Editing a nanobody against a Parcubacteria 7,8-dihydro-8-oxoguanine triphosphatase

The target is 7,8-dihydro-8-oxoguanine triphosphatase from the Parcubacteria group, possibly a single domain of it: MIHGAGVIVVNKKGEVLMQHRDNKPTIFWPDHWCYPGGSTEANEDFELAARRELEEETGYIADTLYPLIEENYKRTDEEIVRRHIFWTIYDNKQEIKCNEGSEMKFLKLEELEGKKFIPGQKQLCHLAVEQAKAKNLQ

The starting nanobody (VHH), numbered sequentially like the target, is: QVQLVESGGGLVQAGGSLRLSCAASGFTISGRISAWYRQAPGKEREWVAAIYVTDSNIKYADSVKGRFTISRDNAKNTVYLQMNSLKPEDTAVYYCYVFRGQSYWGQGTQVTVSA

Computed backbone of the complex, before any changes:
Amino acid sequence: MIHGAGVIVVNKKGEVLMQHRDNKPTIFWPDHWCYPGGSTEANEDFELAARRELEEETGYIADTLYPLIEENYKRTDEEIVRRHIFWTIYDNKQEIKCNEGSEMKFLKLEELEGKKFIPGQKQLCHLAVEQAKAKNLQ
Amino acid sequence: QVQLVESGGGLVQAGGSLRLSCAASGFTISGRISAWYRQAPGKEREWVAAIYVTDSNIKYADSVKGRFTISRDNAKNTVYLQMNSLKPEDTAVYYCYVFRGQSYWGQGTQVTVSA
């Protein structure tokens, strides 16, 4: 079983940081949108992997990662991934870089409609924004 | 230019303690992911403990919880691993790890726990 980790970065406008994946036949989900993330390295902790992948892909160093969901997800007919997805609030200070993919940008939830996403990620983005709103009210 | 240098390894009897140090030079480790990994002969390297942006944001592998403590002294630019209640299965080369734009590894320090 492959292990994956990802981070949904939410800004104050309720937008989510998304990567537009390269349109290459050699990668999974070419030309799809996804939040930052990737597979764990051998025996790597899920939170460590999430933080590493976020920094690798965006340059962003998150302070607090909040757990969002831990689940099994079918990547292909033959592959199941155990994924831990976290969310965090953007600090409005650090520059977001596009170190992977063709584009890295904050999207409004309404802008997710009509785009291709890795399965289940659009729904998780909505959930992350709900969590961010709830935390801001506290 | 970046270096991570581990020290404090050695031979200890089961039930004993050791304190590993990892001194970083060439960059500041404050606010960065720091971790310890270990590798026994013939086995894959495995994660042991991590300390993240704040010194209170810490996580341990299940096999070492309650026995090992990771800490960081930002003024000395050094990460520590206090290892208590050591068992023979803790015998390994211990590697310091820091992520700062890319992964950096130390050369490793041998820990041997005799029965």
């Amino acid at each position: 079983m492959i292990h994956g980790a990802g981070v949904i970065v939410v800004n104050k406008k309720g937008e989510v940081l998304m990567q537009h994946r390269d349109n290459k036949p050699t990668i999974f989900w070419p030309d799809h949108w996804c939040y930052p993330g990737g597979s764990t390295e051998a025996n790597e902790d899920f939170e460590l992997a999430a933080r590493r992948e976020l920094e690798e892909e965006t340059g962003y160093i998150a302070d607090t990662l909040y757990p969002l969901i831990e689940e099994n997800y079918k990547r292909t007919d033959e592959e199941i991934v155990r994924r831990h997805i976290f969310w965090t609030i953007y600090d409005n200070k650090q520059e977001i870089k596009c170190n992977e993919g063709s584009e890295m940008k904050f999207l409004k939830l309404e802008e997710l409609e009509g785009k291709k996403f890795i399965p289940g990620q659009k729904q998780l983005c909505h959930l992350a924004v709900e969590q961010a709103k709830a935390k801001n009210l506290q | 230019q970046v270096q991570l240098v581990e020290s404090g390894g050695g031979l200890v009897q089961a039930g004993g303690s050791l304190r590993l140090s990892c001194a970083a030079s060439g960059f500041t480790i404050s606010g960065r992911i720091s971790a310890w990994y270990r590798q026994a002969p013939g086995k894959e390297r495995e994660w042991v403990a991590a300390i993240y942006v704040t010194d209170s944001n810490i996580k341990y592998a299940d096999s070492v919880k309650g026995r090992f403590t990771i800490s960081r002294d930002n003024a000395k630019n050094t990460v520590y691993l206090q290892m208590n209640s050591l068992k023979p299965e803790d015998t390994a080369v211990y590697y310091c790890y820091v992520f700062r734009g890319q992964s950096y590894w130390g050369q490793g320090t041998q820990v041997t726990v005799s029965a």

All structures and binding changes here are computational predictions, not measurements.

Variant 1. The edit p.Tyr52His puts a smaller, more polar ring in the binder's CDR2. The starting design has no reliable placement on the target, so Tyr52 has no known partners. With this edit present, the binder's hold is predicted to loosen. The placement stays uncertain, leaving no contacts to explain the loss, and the starting design remains the parent sequence.

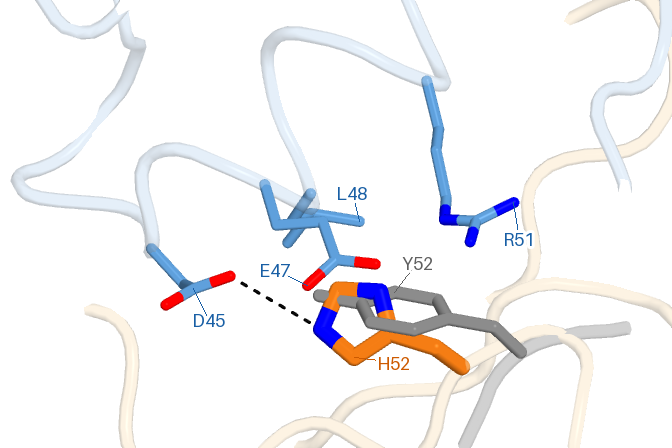
In this view of p.Tyr52His, the old side chain is gray, the new one orange, and target residues Asp45, Glu47, Leu48 and Arg51 blue. Each close-up shows one of several predicted models, with close polar atoms joined by dashes; a bond that most other predictions lack is treated as absent in the text.

Variant 2. In CDR3, p.Tyr97Lys trades an aromatic ring with no established target contacts for a flexible, positively charged chain. When it is introduced into the parent sequence, predicted binding declines. The model still cannot settle on a pose, and the edit is dropped.

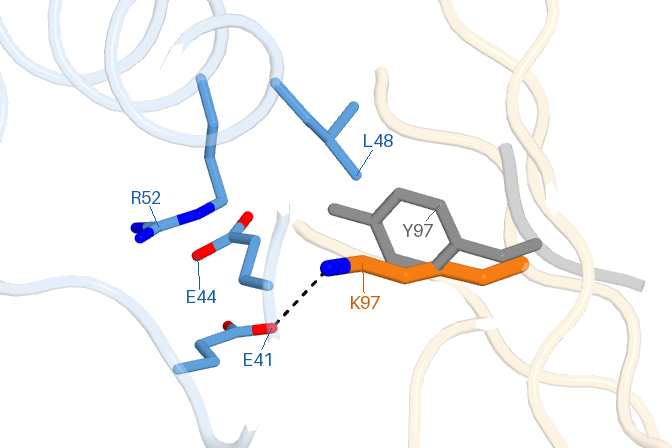
The p.Tyr97Lys edit is shown with target residues Glu41, Glu44, Leu48 and Arg52.

Variant 3. Also in CDR3, p.Phe99Arg replaces a hydrophobic ring, its partners so far unknown, with a long cationic side chain. The predicted affinity trails that of the parent sequence. No dependable pose emerges, so it is unclear whether the added charge or the missing ring is responsible.

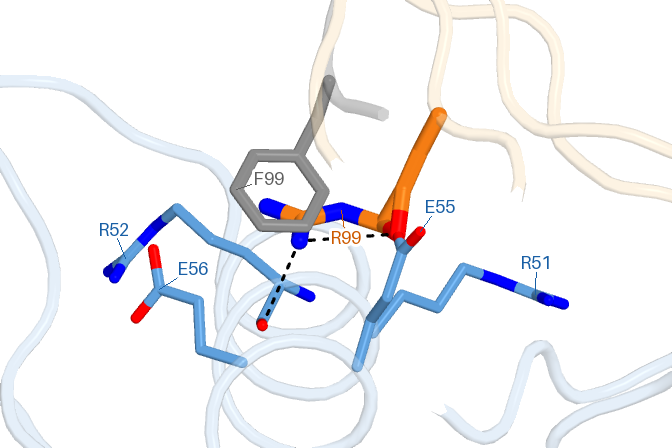
Target residues Arg51, Arg52, Glu55 and Glu56 appear alongside p.Phe99Arg.

Variant 4. With p.Tyr97Trp, binder position 97 stays aromatic but grows larger, again with no defined contacts to start from. Against the parent sequence, this variant is predicted to lose on binding. Its docking is unresolved too, and keeping a ring does not appear sufficient to replace the tyrosine.

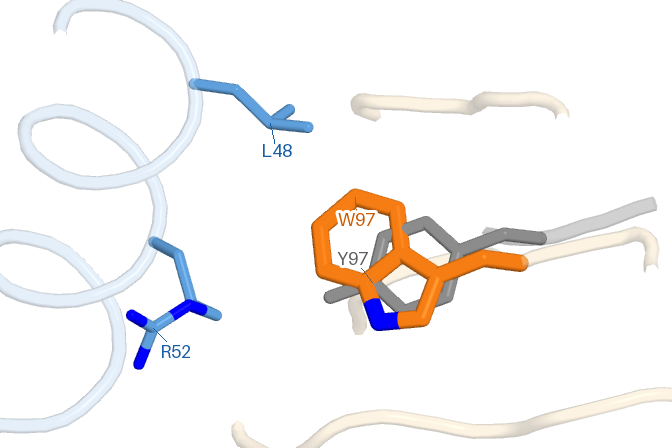
This close-up shows p.Tyr97Trp with the target's Leu48 and Arg52.

Variant 5. The edit p.Tyr97Asp swaps the same unplaced tyrosine for a short acidic residue. Modelled binding afterward is worse than that of the parent sequence, and the pose remains uncertain. A base, a larger ring and an acid have all fallen short here, which suggests that tyrosine suits the position, though no contacts show why.

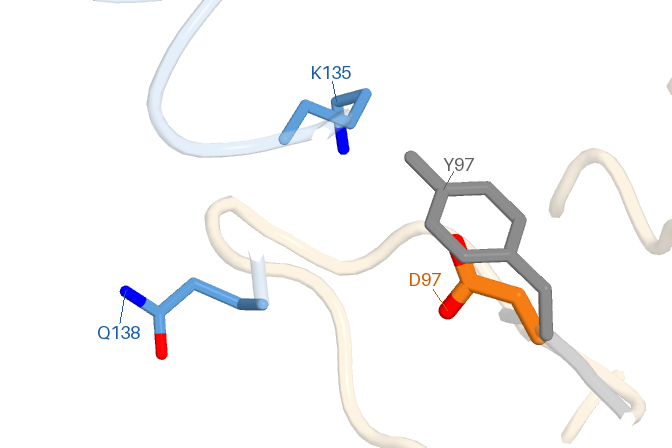
The p.Tyr97Asp edit is drawn with target residues Lys135 and Gln138, with the old binder laid onto the new pose.

Variant 6. In CDR2, p.Asn57Leu exchanges a polar amide, as yet without an identifiable partner, for a hydrophobic group of similar size. The change is predicted to hurt binding. Leucine's side chain cannot form hydrogen bonds, which may matter, but there is no trustworthy pose in which to check this.

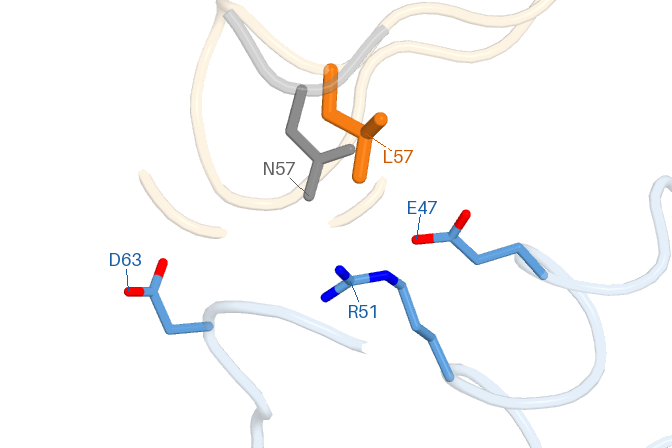
Target residues Glu47, Arg51 and Asp63 accompany p.Asn57Leu.

Variant 7. The CDR1 edit p.Arg32Lys keeps a positive charge but removes the flat guanidinium group, whose contacts are still undefined. With lysine in place, the binder's hold is expected to loosen. The complex remains unresolved, although the result hints that arginine offers more than charge, perhaps its reach or its hydrogen-bonding geometry.

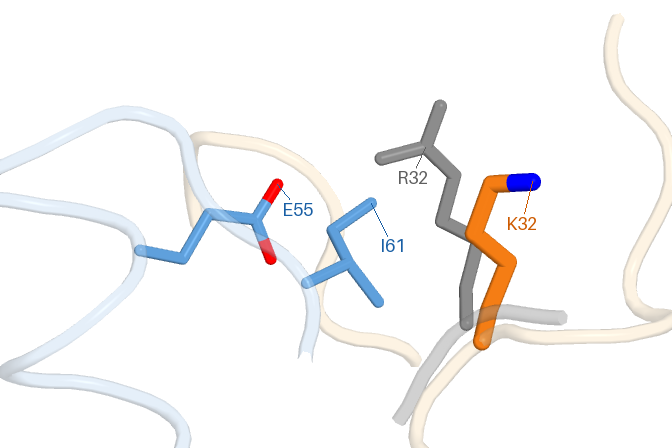
The p.Arg32Lys edit is pictured with the target's Glu55 and Ile61.

Variant 8. The edit p.Phe99Tyr adds a hydroxyl to a CDR3 ring that has no assigned partners. When it enters the parent sequence, computed binding declines. The model again finds no reliable placement, so the cost of this small addition has no structural explanation.

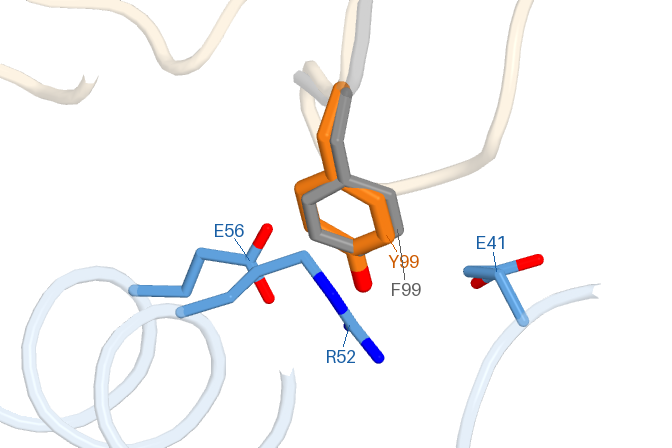
With the old binder laid onto the new pose, p.Phe99Tyr is shown with target residues Glu41, Arg52 and Glu56.

Variant 9. In CDR2, p.Ile58Thr replaces a hydrophobic residue of unknown contacts with a smaller, polar one that is also beta-branched. The predicted affinity exceeds that of the parent sequence. The binder now adopts a defined pose, yet Thr58 makes no consistent contact with the target. Its effect is probably indirect, perhaps through the shape of CDR2 and the positioning of neighbouring residues. This variant becomes the parent sequence.

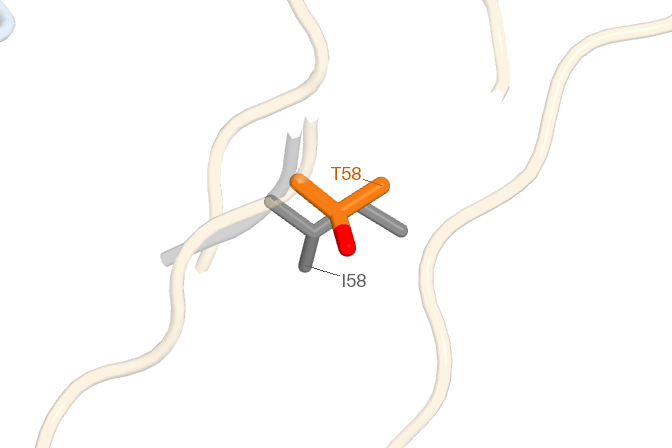
The close-up of p.Ile58Thr has no target residue near enough to draw.

Variant 10. The edit p.Val53Lys lengthens a CDR2 side chain and gives it a positive charge. In the parent sequence, Val53 rests against the target's Asp63. This variant is predicted to win on binding by a wide margin. Lys53 keeps that contact and also reaches the target's Ile61, while the binder's Thr54 gains a hydrogen bond to Asp63. Lysine plausibly suits this target loop because its hydrocarbon stem can lie against isoleucine while its charged tip complements the acidic surroundings. The edit is carried forward with p.Ile58Thr.

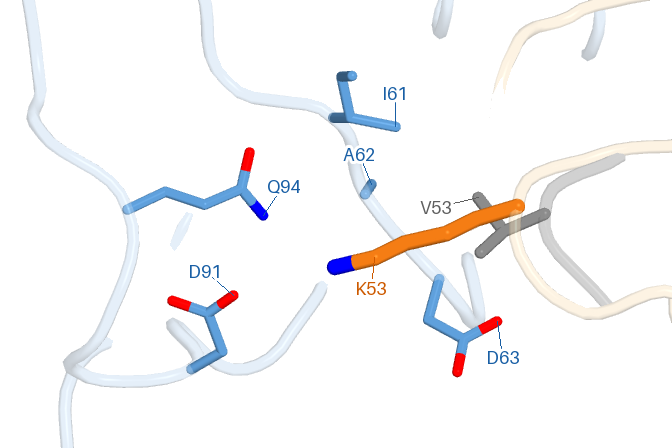
The p.Val53Lys edit is shown among target residues Ile61, Ala62, Asp63, Asp91 and Gln94.

Variant 11. The edit p.Phe99Trp enlarges the CDR3 ring, which now lies against Arg52, Glu55 and Glu56 on a target helix. Predicted binding after the edit is worse than that of the parent sequence. Trp99 retains Arg52 and Glu56 but loses Glu55, and the binder's Arg32 comes away from the target's Ile61. The larger ring may sit differently and disturb the neighbouring loop. Together with the earlier arginine and tyrosine results, this suggests a preference for a compact, nonpolar ring, and Phe99 stays.

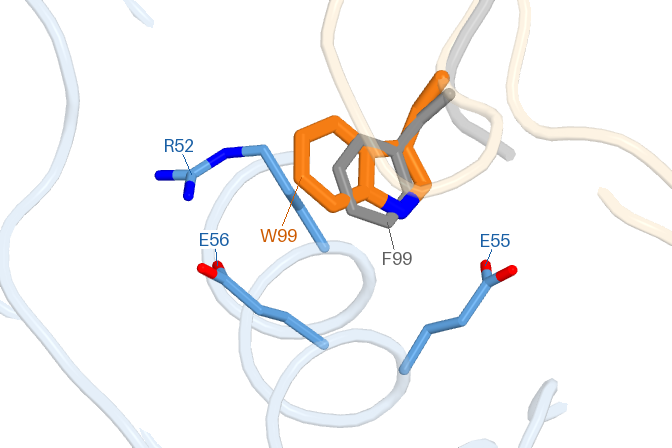
Target residues Arg52, Glu55 and Glu56 are drawn with p.Phe99Trp.

Variant 12. In CDR2, p.Tyr52Glu substitutes an acid for the ring that leans on the target's Glu47 and Arg51. The change is predicted to hurt binding severely, and the binder no longer has a dependable pose. Glutamate might in principle pair with Arg51, but it gives up a broad packing surface and brings negative charge close to Glu47. Loss of the full tyrosine ring could also account for the earlier histidine result. The edit is discarded.

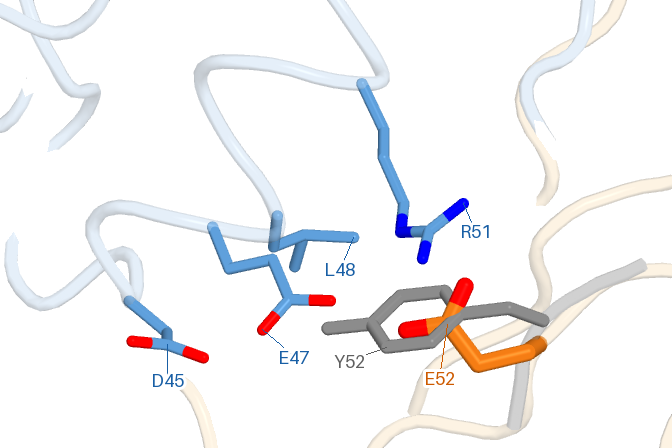
This view shows p.Tyr52Glu with the target's Asp45, Glu47, Leu48 and Arg51.

Variant 13. The edit p.Asn57Ser shortens a CDR2 side chain while keeping it polar. In the parent sequence, Asn57 hydrogen-bonds to the backbone of the target's Asp63. With serine present, the modelled hold loosens sharply, and the placement becomes uncertain. A backbone partner has little freedom to move, so serine may simply be too short to reach it. Asn57 is retained.

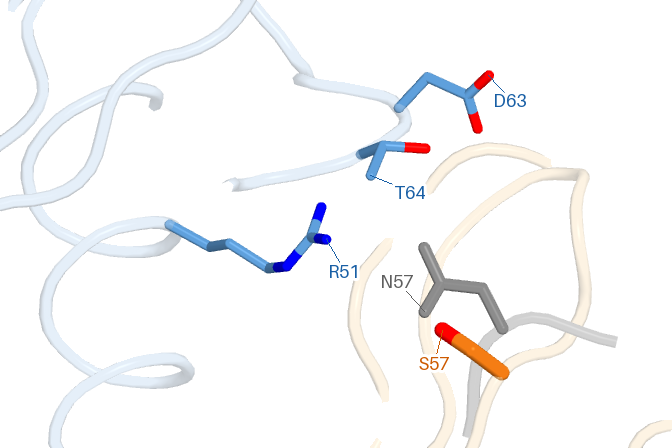
The p.Asn57Ser edit appears with target residues Arg51, Asp63 and Thr64.

Variant 14. In CDR3, p.Gln102Arg adds positive charge at a position where glutamine has no lasting contact with the target. When it is introduced into the parent sequence, predicted binding improves. Arg102 makes no persistent contact either, but the binder's Trp47 gains a backbone-to-backbone hydrogen bond with the target's Asn43, and its Tyr52 now also touches the target's Leu48. Long-range attraction to this acid-rich surface or a small shift in seating could be responsible, though the contacts do not establish either. The edit joins p.Val53Lys and p.Ile58Thr in the parent sequence.

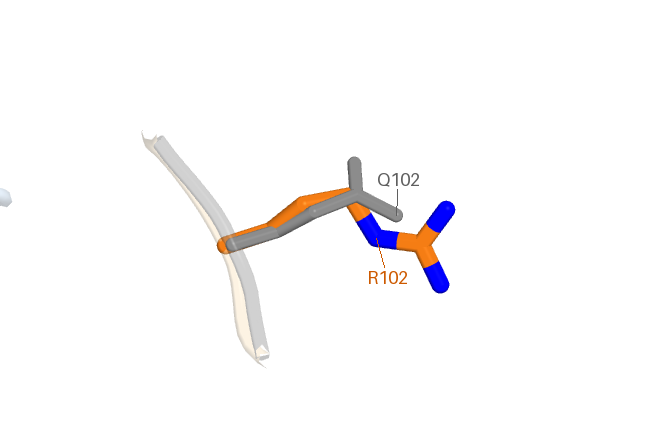
No target residue lies close enough to be drawn in this view of p.Gln102Arg.

Variant 15. The edit p.Asn57Tyr puts a large aromatic group in place of the CDR2 amide that bonds to the backbone of the target's Asp63. The predicted affinity falls far below that of the parent sequence, and no reliable pose survives. Tyrosine can form hydrogen bonds, but its hydroxyl sits much farther out. Since leucine and serine also fare poorly, the position seems to need both the length and the polarity of asparagine. The parent sequence is unchanged.

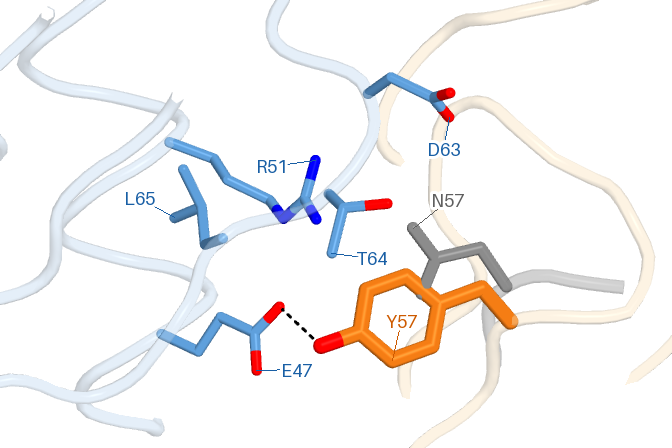
The p.Asn57Tyr edit is shown with target residues Glu47, Arg51, Asp63, Thr64 and Leu65.

Variant 16. With p.Tyr52Ile, a branched aliphatic side chain replaces the CDR2 ring that contacts the target's Glu47, Leu48 and Arg51. Against the parent sequence, the variant is predicted to lose heavily on binding. Ile52 touches the same residues, but the surrounding interface rearranges. The binder's Tyr37 meets the target's Ala42, while its Trp47 forms a backbone-to-backbone hydrogen bond with Ala42 and rests against Asn43. Meanwhile, binder Arg32 loses target Ile61, binder Ile33 loses target Arg52, and binder Glu44 loses its hydrogen bond to target Asn43. Tyrosine's broad ring probably seats the binder in a way that isoleucine, histidine and glutamate cannot, so the edit is set aside.

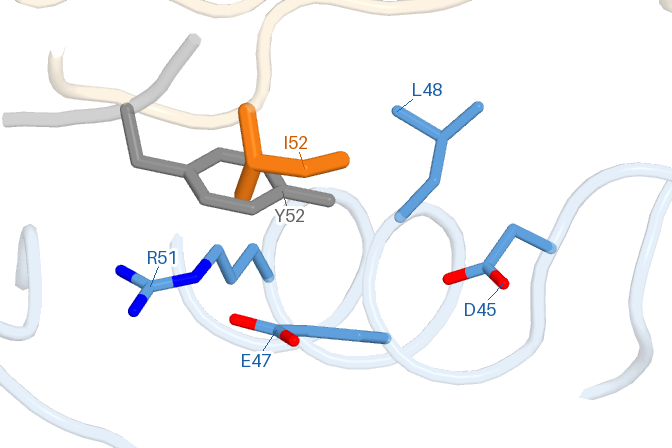
Target residues Asp45, Glu47, Leu48 and Arg51 are pictured with p.Tyr52Ile.

The best design overall is variant 14, carrying p.Val53Lys+p.Ile58Thr+p.Gln102Arg. It has a confidently modelled interface and is predicted to bind far better than the starting design.

Its sequence is: QVQLVESGGGLVQAGGSLRLSCAASGFTISGRISAWYRQAPGKEREWVAAIYKTDSNTKYADSVKGRFTISRDNAKNTVYLQMNSLKPEDTAVYYCYVFRGRSYWGQGTQVTVSA

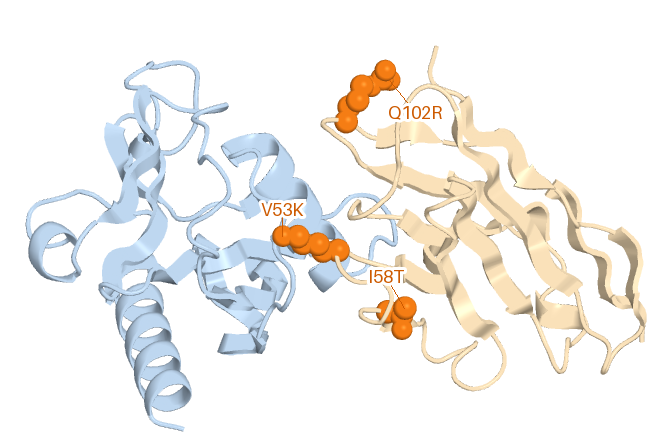
The whole final complex is shown with the target pale blue, the binder pale orange, and side chains that differ from the start as orange spheres.

The predictions favor a binder that covers the target helix running from Glu47 to Glu56 and holds the loops on either side. On the helix, they favor flat rings at binder positions 52 and 99: tyrosine against Glu47, Leu48 and Arg51, and phenylalanine against Arg52, Glu55 and Glu56. The binder's Ile33 adds hydrophobic packing with Leu48, Arg51 and Arg52. Its Arg32 forms a salt bridge with Glu55 and touches Ile61, and its Gly101 backbone also hydrogen-bonds to Glu55.

At the target loop around Asp63, the predictions favor a long basic side chain and well-placed polar groups. In the final model, binder Lys53 lies along Ile61, Ala62 and Asp63 and forms a salt bridge with the target's Asp91, while binder Thr54 and Asn57 hydrogen-bond to Asp63, the latter through the target's backbone. On the other side, the binder's framework residues Glu44, Arg45 and Trp47 hydrogen-bond to the target's Asn43, and its Lys59 pairs with the target's Asp45 and Glu47. These framework contacts and Lys59 are untested by edits.

Away from direct contact, the predictions favor threonine at binder position 58 and arginine at 102, for reasons that remain uncertain. They argue most strongly against putting an acid or a branched aliphatic residue in place of Tyr52, and against shortening or enlarging Asn57. They also disfavor the replacements tried for Phe99 and, on evidence from unresolved poses alone, for Arg32 and Tyr97. Added positive charge is favored at binder positions 53 and 102, but not at the cost of the rings at 97 and 99.